# Review of a minibinder against a Marinobacter peroxiredoxin

A lone tryptophan was the most distinctive residue of this site on a Marinobacter peroxiredoxin. It belonged to a largely hydrophobic patch that also held a phenylalanine, several aliphatic side chains, an arginine and a glutamate. Nothing was measured: all structures and effects on binding were computed.

Target sequence: MMRKAIGENVSLAGLININDQPVSIPQDGKYTHLQFRRFAGCPVCNLHLQSFFRREDELKANNVHEVIVFHASKRSMLESVIDVPFDLIADPSRTLYKNFGVESSWKALFSCDVVKKAIKGIRKFGVKPPQSLEAELGLPADFLLDETGNILAVNYGTHADDQWSVDDVLGLLPARKSL

Starting binder, 68 residues: MSEEEREDRRKDREIVYYIVDRLMRIYRELRYAYDHGELSLPNLTEQDLKNLRKQIDSLIDYAENDLA

Predicted starting complex, target first:
């Protein structure tokens, strides 16, 4: 698997979200925040997704298109992922993960912060175990694309909670010009 | 300590034991593969396995001493 770097161009046509709607990356006039998350039912991922939903208006105001890829089937995501106004993409074979160099690692769970978030997430969302060791050891990744698909910023997570916050995404955007 | 606080501690302790169970299963698989030279995982060392085990032990101590 080869990792993507700042300045590379990304163009993804033919994506279908879990509601059977087409998704295109990039989109004119929008930044794209492309997220790679872990398995459906992951409590850390659901806490993170909820934090983005709570701040949806800020993302819209800054023209940020949220696209979130899960290592899960469409059915599993419909059952286990909270309802959000973002494009949720099922990638059960990890085809997109491989194309972007997003890995699994035994280090995914090797952090006190991950465990604390897991406790909090399990209290809120319950327990839904992963289907495989690869899914359980999945790492997140984040990409910020400009309106032409050029990578402005990238983070390959080193553990399950190494993922951008809304504040991180907004802080990575180019300076906003007043209209 | 209130009854709600006692119940929250009990729930958290049960969650921590669940996490410990998951981590221990992973540890055993990694330890077995490491000990038998069956790893295709680069950079996994004996010290890494020891550190994973210490993390699991610390969670058990937390559950038994702080959430009791």
């Amino acid at each position: 698997m080869m990792r993507k770097a700042i300045g590379e161009n990304v163009s993804l046509a033919g994506l279908i979200n879990i509601n059977d709607q087409p998704v295109s990356i990039p989109q004119d006039g929008k930044y794209t925040h492309l997220q790679f998350r872990r398995f459906a039912g992951c409590p850390v991922c659901n806490l993170h997704l909820q934090s983005f939903f709570r701040r949806e208006d800020e993302l819209k105001a800054n023209n940020v298109h949220e696209v979130i890829v899960f290592h899960a089937s469409k059915r599993s995501m419909l059952e286990s992922v909270i309802d959000v106004p973002f494009d949720l993409i099922a990638d059960p074979s990890r085809t997109l993960y491989k194309n972007f160099g997003v890995e699994s690692s035994w280090k995914a769970l090797f952090s006190c912060d991950v465990v604390k978030k897991a406790i909090k997430g399990i209290r809120k969302f319950g327990v839904k175990p992963p289907q495989s060791l690869e899914a359980e050891l999945g790492l997140p990744a984040d990409f910020l694309l400009d309106e032409t698909g050029n990578i402005l910023a990238v983070n390959y997570g080193t553990h399950a909670d190494d993922q951008w916050s809304v504040d991180d995404v907004l802080g990575l955007l180019p300076a906003r010009k007043s209209l | 300590m209130s009854e709600e606080e006692r119940e929250d501690r009990r729930k958290d302790r049960e969650i921590v034991y669940y996490i410990v169970d998951r981590l221990m299963r992973i540890y055993r698989e990694l330890r077995y593969a490491y000990d038998h030279g069956e790893l295709s995982l680069p950079n996994l060392t004996e010290q890494d396995l020891k550190n994973l085990r210490k993390q699991i032990d610390s969670l058990i101590d937390y559950a038994e001493n702080d959430l009791a």

The starting binder met the target with two helices. On the first, Ile15, Val16, Tyr18 and Ile19 covered the surface around target Ile119 and Ile122, while Asp8 and Asp12 paired with target Arg123, and Arg22 with target Glu136. The second helix lay along target Trp106, Phe110 and Val115. Each design was made from the current lead and compared with it, beginning with this one. All mutations were in the binder.

1. Arginine 22, on the first helix, was mutated to isoleucine. The arginine had formed a salt bridge with target Glu136. The mutation likely disfavored complex formation by a wide margin, and it was dropped. The binder could no longer be placed reliably on the target, which suggested that the charge pair helped to orient an otherwise greasy interface.

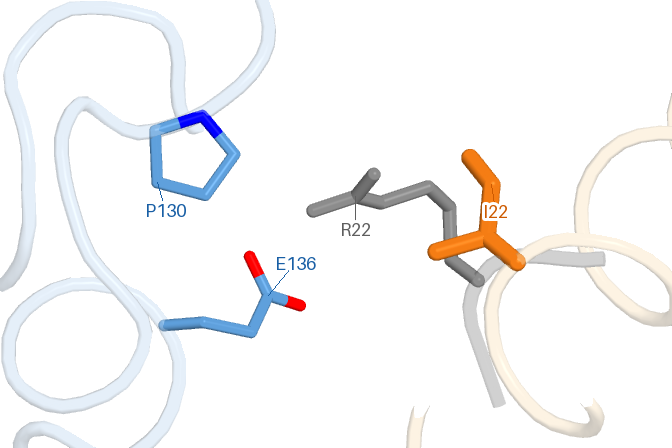
Binder arginine 22 to isoleucine near target Pro130 and Glu136, with the old side chain gray, the new one orange and target residues blue. Each close-up shows one of several predicted models, with close polar atoms joined by dashes; a bond that most other predictions lack is treated as absent in the text.

2. Glutamine 55, on the second helix, was mutated to phenylalanine. It had made a hydrogen bond to the backbone of target Leu109. The binder's predicted grip was tightened, and this design became the current lead. The ring lay against target Phe110, Ser111, Cys112 and Val115. Binder Ile56 also reached target Phe110, while binder Ile19 lost target Ile119. The broader burial of nonpolar surface probably outweighed the lost hydrogen bond.

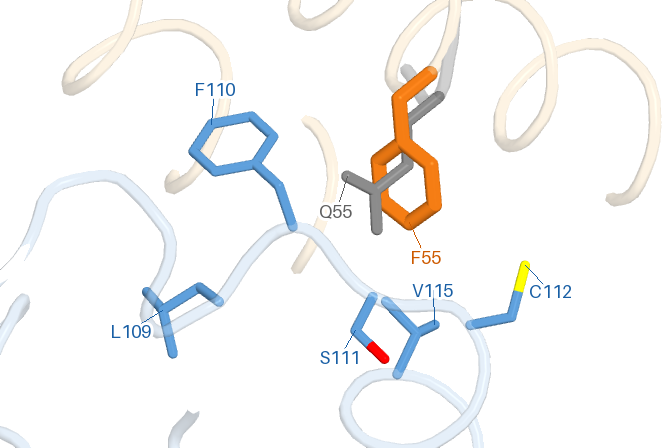
Binder glutamine 55 to phenylalanine, with target Leu109, Phe110, Ser111, Cys112 and Val115.

3. This design combined isoleucine 26 to phenylalanine with phenylalanine 55 to leucine. Ile26, on the first helix, had touched target Phe110, Leu133, Glu136 and Leu137, and Phe55 had covered the patch from target Phe110 to Val115. In silico, affinity fell far below that of the current lead, and neither mutation was kept. No dependable pose emerged. Crowding at 26 or poorer filling at 55 could have been responsible, but the two were not separated.

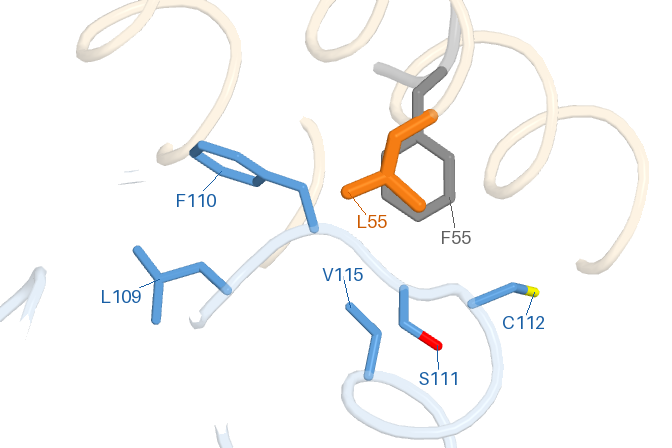
Binder phenylalanine 55 to leucine, with target Leu109, Phe110, Ser111, Cys112 and Val115.

4. Isoleucine 26 to alanine was paired with glutamate 29 to aspartate, both on the first helix. Ile26 had rested on a patch including target Leu133 and Leu137, whereas Glu29 had only grazed that Leu133. The pair was predicted to disfavor complex formation strongly and was discarded. The bound arrangement was uncertain. Loss of the isoleucine's hydrophobic bulk was a plausible cause, though aspartate, a poorer helix former than glutamate, may have contributed.

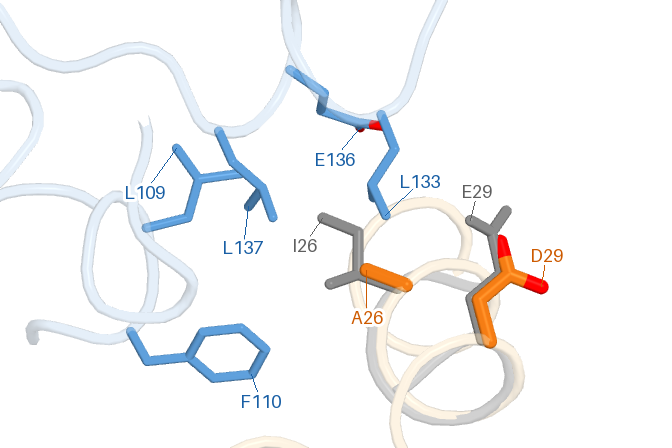
Binder isoleucine 26 to alanine and glutamate 29 to aspartate, laid onto the earlier design's pose, with target Leu109, Phe110, Leu133, Glu136 and Leu137.

5. Leucine 52, which sat on the second helix against target Trp106 and Phe110, was mutated to methionine. The modelled hold on the target was strengthened, making this the current lead. Methionine touched the same two rings, and new contacts appeared between binder Arg22 and target Pro129 and between binder Leu30 and target Leu133. Its flexible, unbranched chain and polarizable sulfur may have fitted the aromatic pair better and let the first helix settle closer.

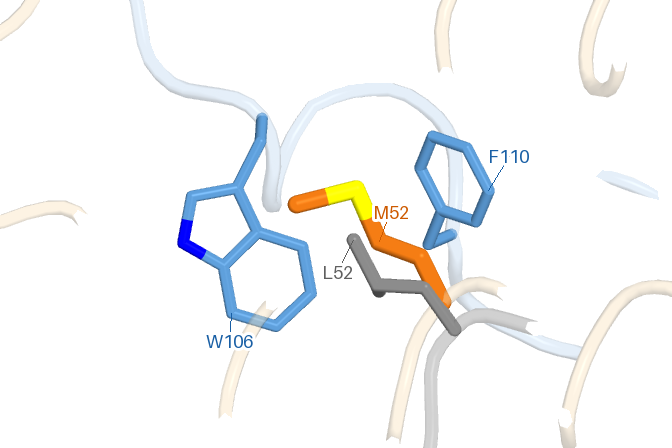
Binder leucine 52 to methionine, with target Trp106 and Phe110.

6. Methionine 52, in contact with both target Trp106 and Phe110, was mutated to phenylalanine. Computed affinity declined relative to the current lead, so methionine stayed. The ring kept target Phe110 but lost Trp106, and the contacts with target Pro129 and Leu133 gained in design 5 disappeared. A rigid ring apparently could not adapt to both aromatic partners at once.

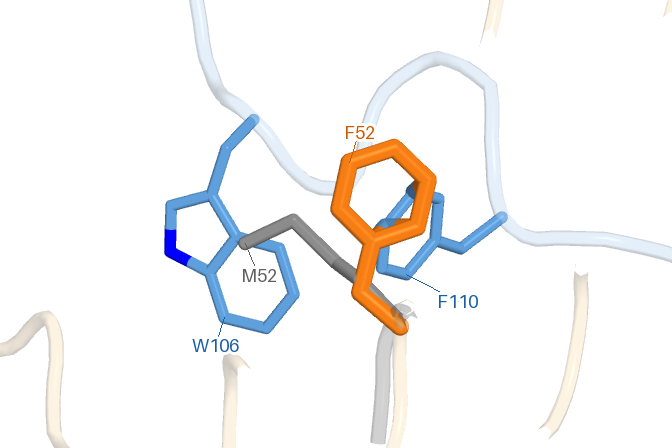
Binder methionine 52 to phenylalanine, with target Trp106 and Phe110.

7. Leucine 41, in the loop between the helices, was mutated to valine. It had brushed target Ser104 and Leu137. The mutation likely left complex formation about the same and was not carried forward. Valine made only glancing contact with target Trp106, consistent with a peripheral position where neither side chain contributed much.

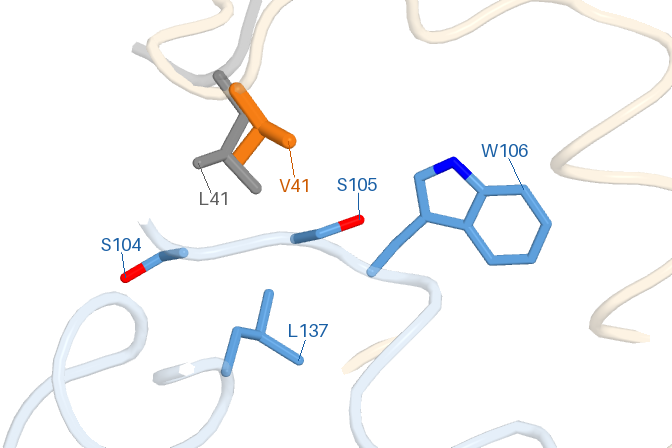
Binder leucine 41 to valine, with target Ser104, Ser105, Trp106 and Leu137.

8. Leucine 23, on the first helix against target Leu109 and Phe110, was mutated to valine. The binder's expected grip was loosened, and the current lead stood. Valine reached only target Phe110, while binder Arg22 lost target Pro129 and binder Leu30 lost target Leu133. The side chain was probably too short to span both partners, and its beta branching may also have suited the helix less well.

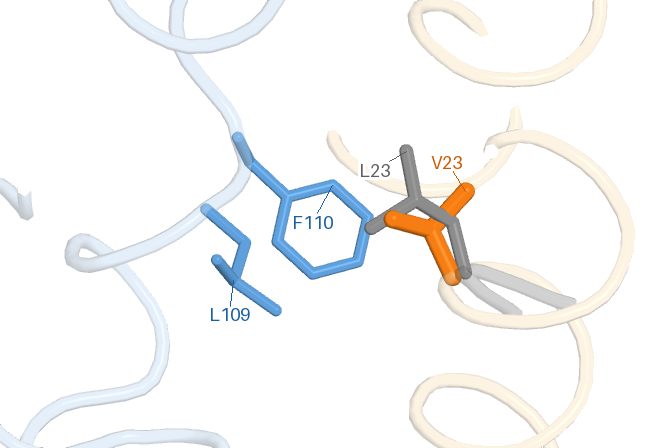
Binder leucine 23 to valine, with target Leu109 and Phe110.

9. Isoleucine 56, on the second helix and touching target Phe110, was mutated to valine. In silico, affinity was on par with the current lead, which was retained. Valine preserved the contact, so isoleucine's extra carbon seemed to add little here.

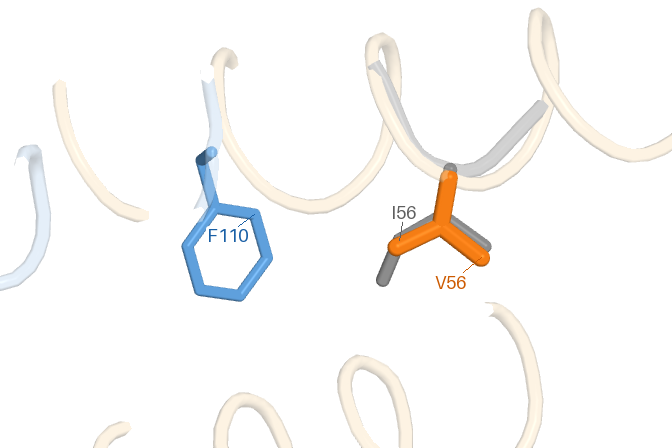
Binder isoleucine 56 to valine, with target Phe110.

10. Aspartate 48, which lay against target Trp106 from early in the second helix, was mutated to tryptophan. The mutation likely disfavored complex formation severely and was set aside. There was no reliable pose from which to read a cause. One possibility was that a second bulky indole found no room beside the target's own.

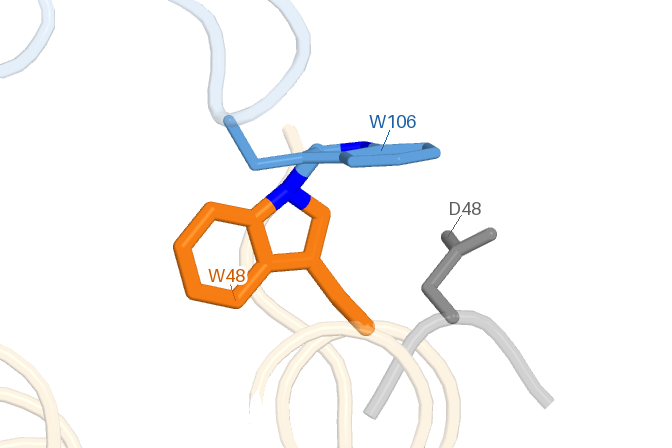
Binder aspartate 48 to tryptophan, with target Trp106.

11. The first helix received valine 16 to phenylalanine and tyrosine 18 to proline. Val16 had touched target Ile119, and Tyr18 target Ile122 and Val127. The predicted hold was weakened, and both mutations were dropped. Phe16 reached target Val115 and Ile119, and binder Ile19 gained target Ala118 and Ile119. However, Pro18 made no lasting contact, and binder Leu59 lost target Val115. Proline may have cost both the tyrosine's packing and the regularity of the helix, although neither mutation was tried alone.

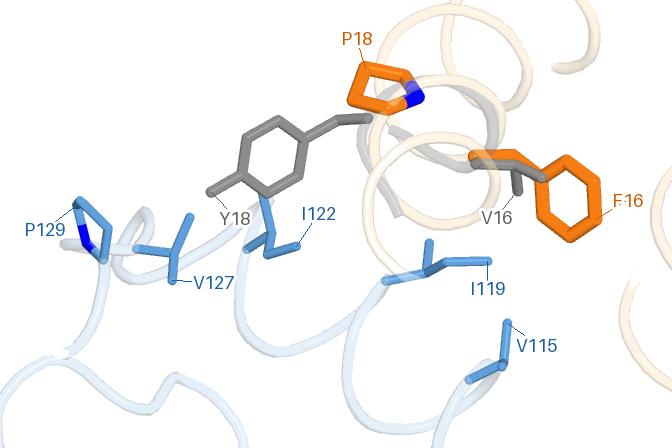
Binder valine 16 to phenylalanine and tyrosine 18 to proline, with target Val115, Ile119, Ile122, Val127 and Pro129.

12. Leucine 23 to histidine came with asparagine 51 to tyrosine. Leu23 had touched target Leu109 and Phe110, while Asn51, on the second helix, had no stable contact in the current lead. Computed affinity improved, and this design became the current lead. His23 kept both of leucine's partners and added a hydrogen bond to the backbone of target Leu109. Tyr51 settled against target Trp106, though binder Arg22 lost target Pro129 and binder Leu30 lost target Leu133. The gain could have come from the hydrogen bond, the aromatic contact or both.

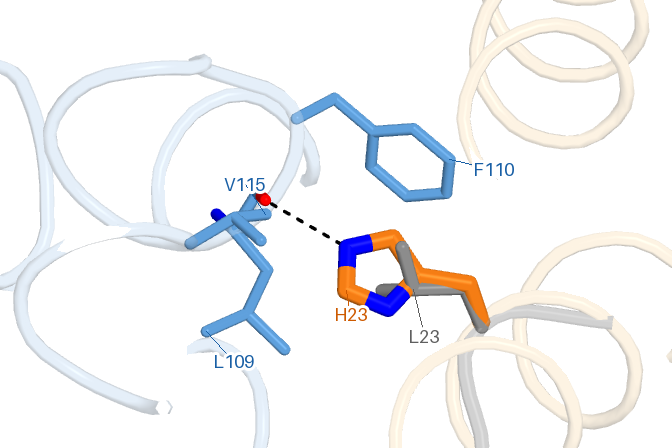
Binder leucine 23 to histidine, with target Leu109, Phe110 and Val115.

13. Lysine 11 to isoleucine, on the first helix, was combined with glutamate 38 to aspartate, in the loop. Neither original residue had touched the target consistently. Together the mutations likely favored complex formation, and both entered the current lead. Ile11 only skimmed target Arg123, and Asp38 made no lasting contact. Binder Asp8, however, recovered the salt bridge and backbone hydrogen bond with that arginine seen in the starting design. Removing a positive charge nearby may have helped, but the mutated residues' own contacts did not explain the gain.

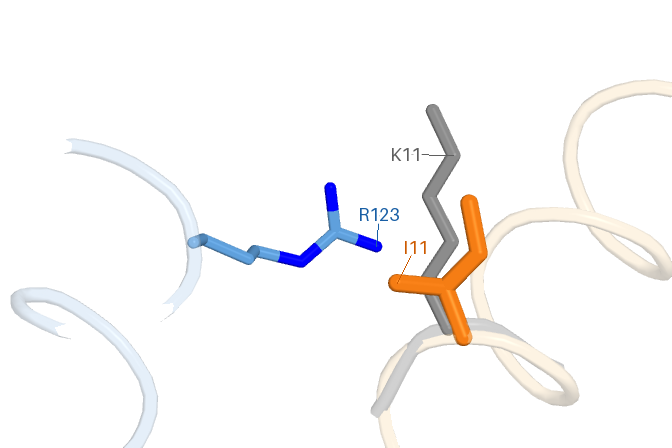
Binder lysine 11 to isoleucine, with target Arg123.

14. Phenylalanine 55, which covered target Phe110, Ser111, Cys112 and Val115, was mutated to asparagine. The modelled grip was greatly loosened, and the mutation was rejected. Of those four partners, asparagine kept only Phe110. Binder Ile26 gained that ring too, but binder Ile19 lost target Val115 and binder His23 lost its hydrogen bond. A small polar side chain probably left the patch uncovered and unsettled its neighbors.

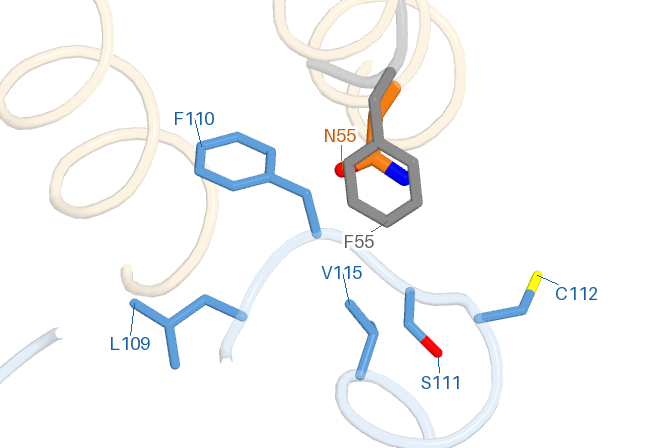
Binder phenylalanine 55 to asparagine, with target Leu109, Phe110, Ser111, Cys112 and Val115.

15. Arginine 22 to valine was paired with phenylalanine 55 to asparagine. The arginine had bridged to target Glu136, and the ring had spanned the patch from target Phe110 to Val115. In silico, affinity declined steeply, and the current lead stood. Val22 merely grazed target Leu109 and Glu136, and the contact losses of design 14 recurred. Binder Arg25 took over the salt bridge, while binder Leu44 and Tyr51 gained target Trp106 and Phe110, respectively, evidently without compensating. Since Asn55 alone had brought a large predicted loss, the share due to Val22 was unclear.

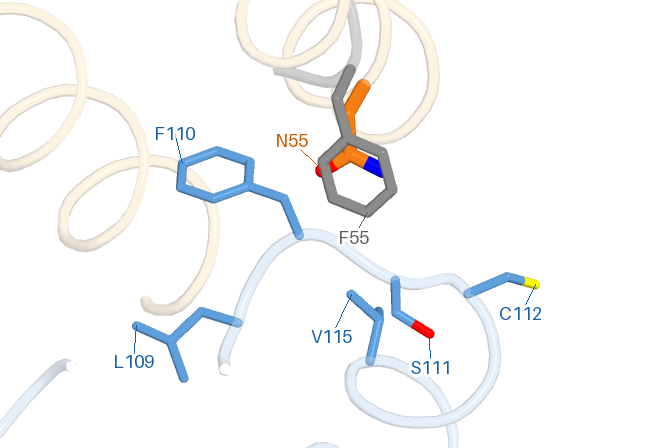
Binder phenylalanine 55 to asparagine in design 15, with target Leu109, Phe110, Ser111, Cys112 and Val115.

16. Phenylalanine 55, with the same four target partners, was mutated to isoleucine. The mutation was predicted to disfavor complex formation heavily and was not kept. Isoleucine touched only target Phe110. Binder Ile19 exchanged target Val115 for Ile119, and binder Ile26 gained target Phe110. Hydrophobicity alone appeared insufficient at 55, where the reach and flat face of the ring probably mattered.

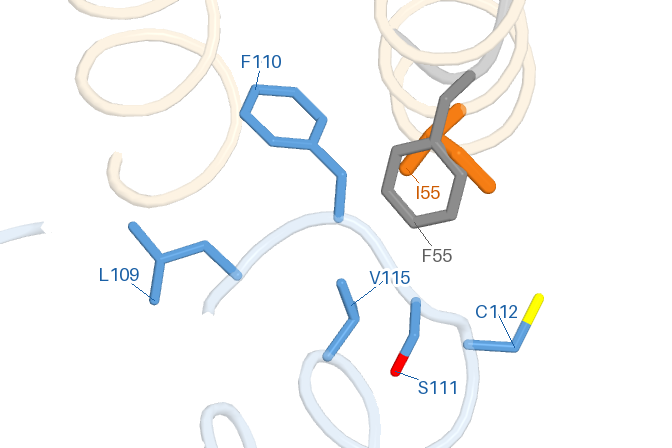
Binder phenylalanine 55 to isoleucine, with target Leu109, Phe110, Ser111, Cys112 and Val115.

Design 13 was the best overall, with a confidently modelled interface and far better predicted binding than the start. It carried lysine 11 to isoleucine, leucine 23 to histidine, glutamate 38 to aspartate, asparagine 51 to tyrosine, leucine 52 to methionine and glutamine 55 to phenylalanine.

Final binder: MSEEEREDRRIDREIVYYIVDRHMRIYRELRYAYDHGDLSLPNLTEQDLKYMRKFIDSLIDYAENDLA

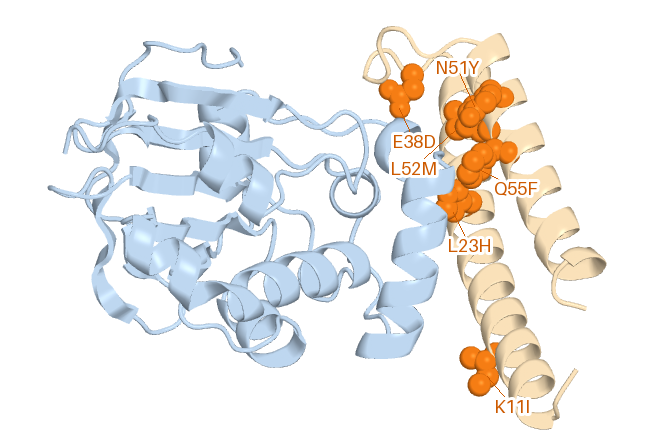
The whole final complex, with the target pale blue, the binder pale orange and side chains that differ from the start as orange spheres.

The predictions favored a binder that fitted closely around target Trp106 and Phe110. On the second helix, that meant phenylalanine at 55, flexible methionine at 52, and either isoleucine or valine at 56. Histidine at 23, bonded to the target backbone, and tyrosine at 51 were favored as a pair, as were isoleucine at 11 and aspartate at 38. The first helix of the best design kept hydrophobic side chains at 15, 16, 18, 19 and 26, with Asp8 and Asp12 facing target Arg123 and Arg22 facing target Glu136.

The predictions argued against isoleucine at 22, valine at 23, tryptophan at 48, phenylalanine at 52, and asparagine or isoleucine at 55. Proline at 18, alanine or phenylalanine at 26 and leucine at 55 were also suspect, though each was seen only alongside another mutation. In these models, the target favored side chains shaped to its hydrophobic patch, with the flanking salt bridges intact, over simply adding bulk or hydrophobicity.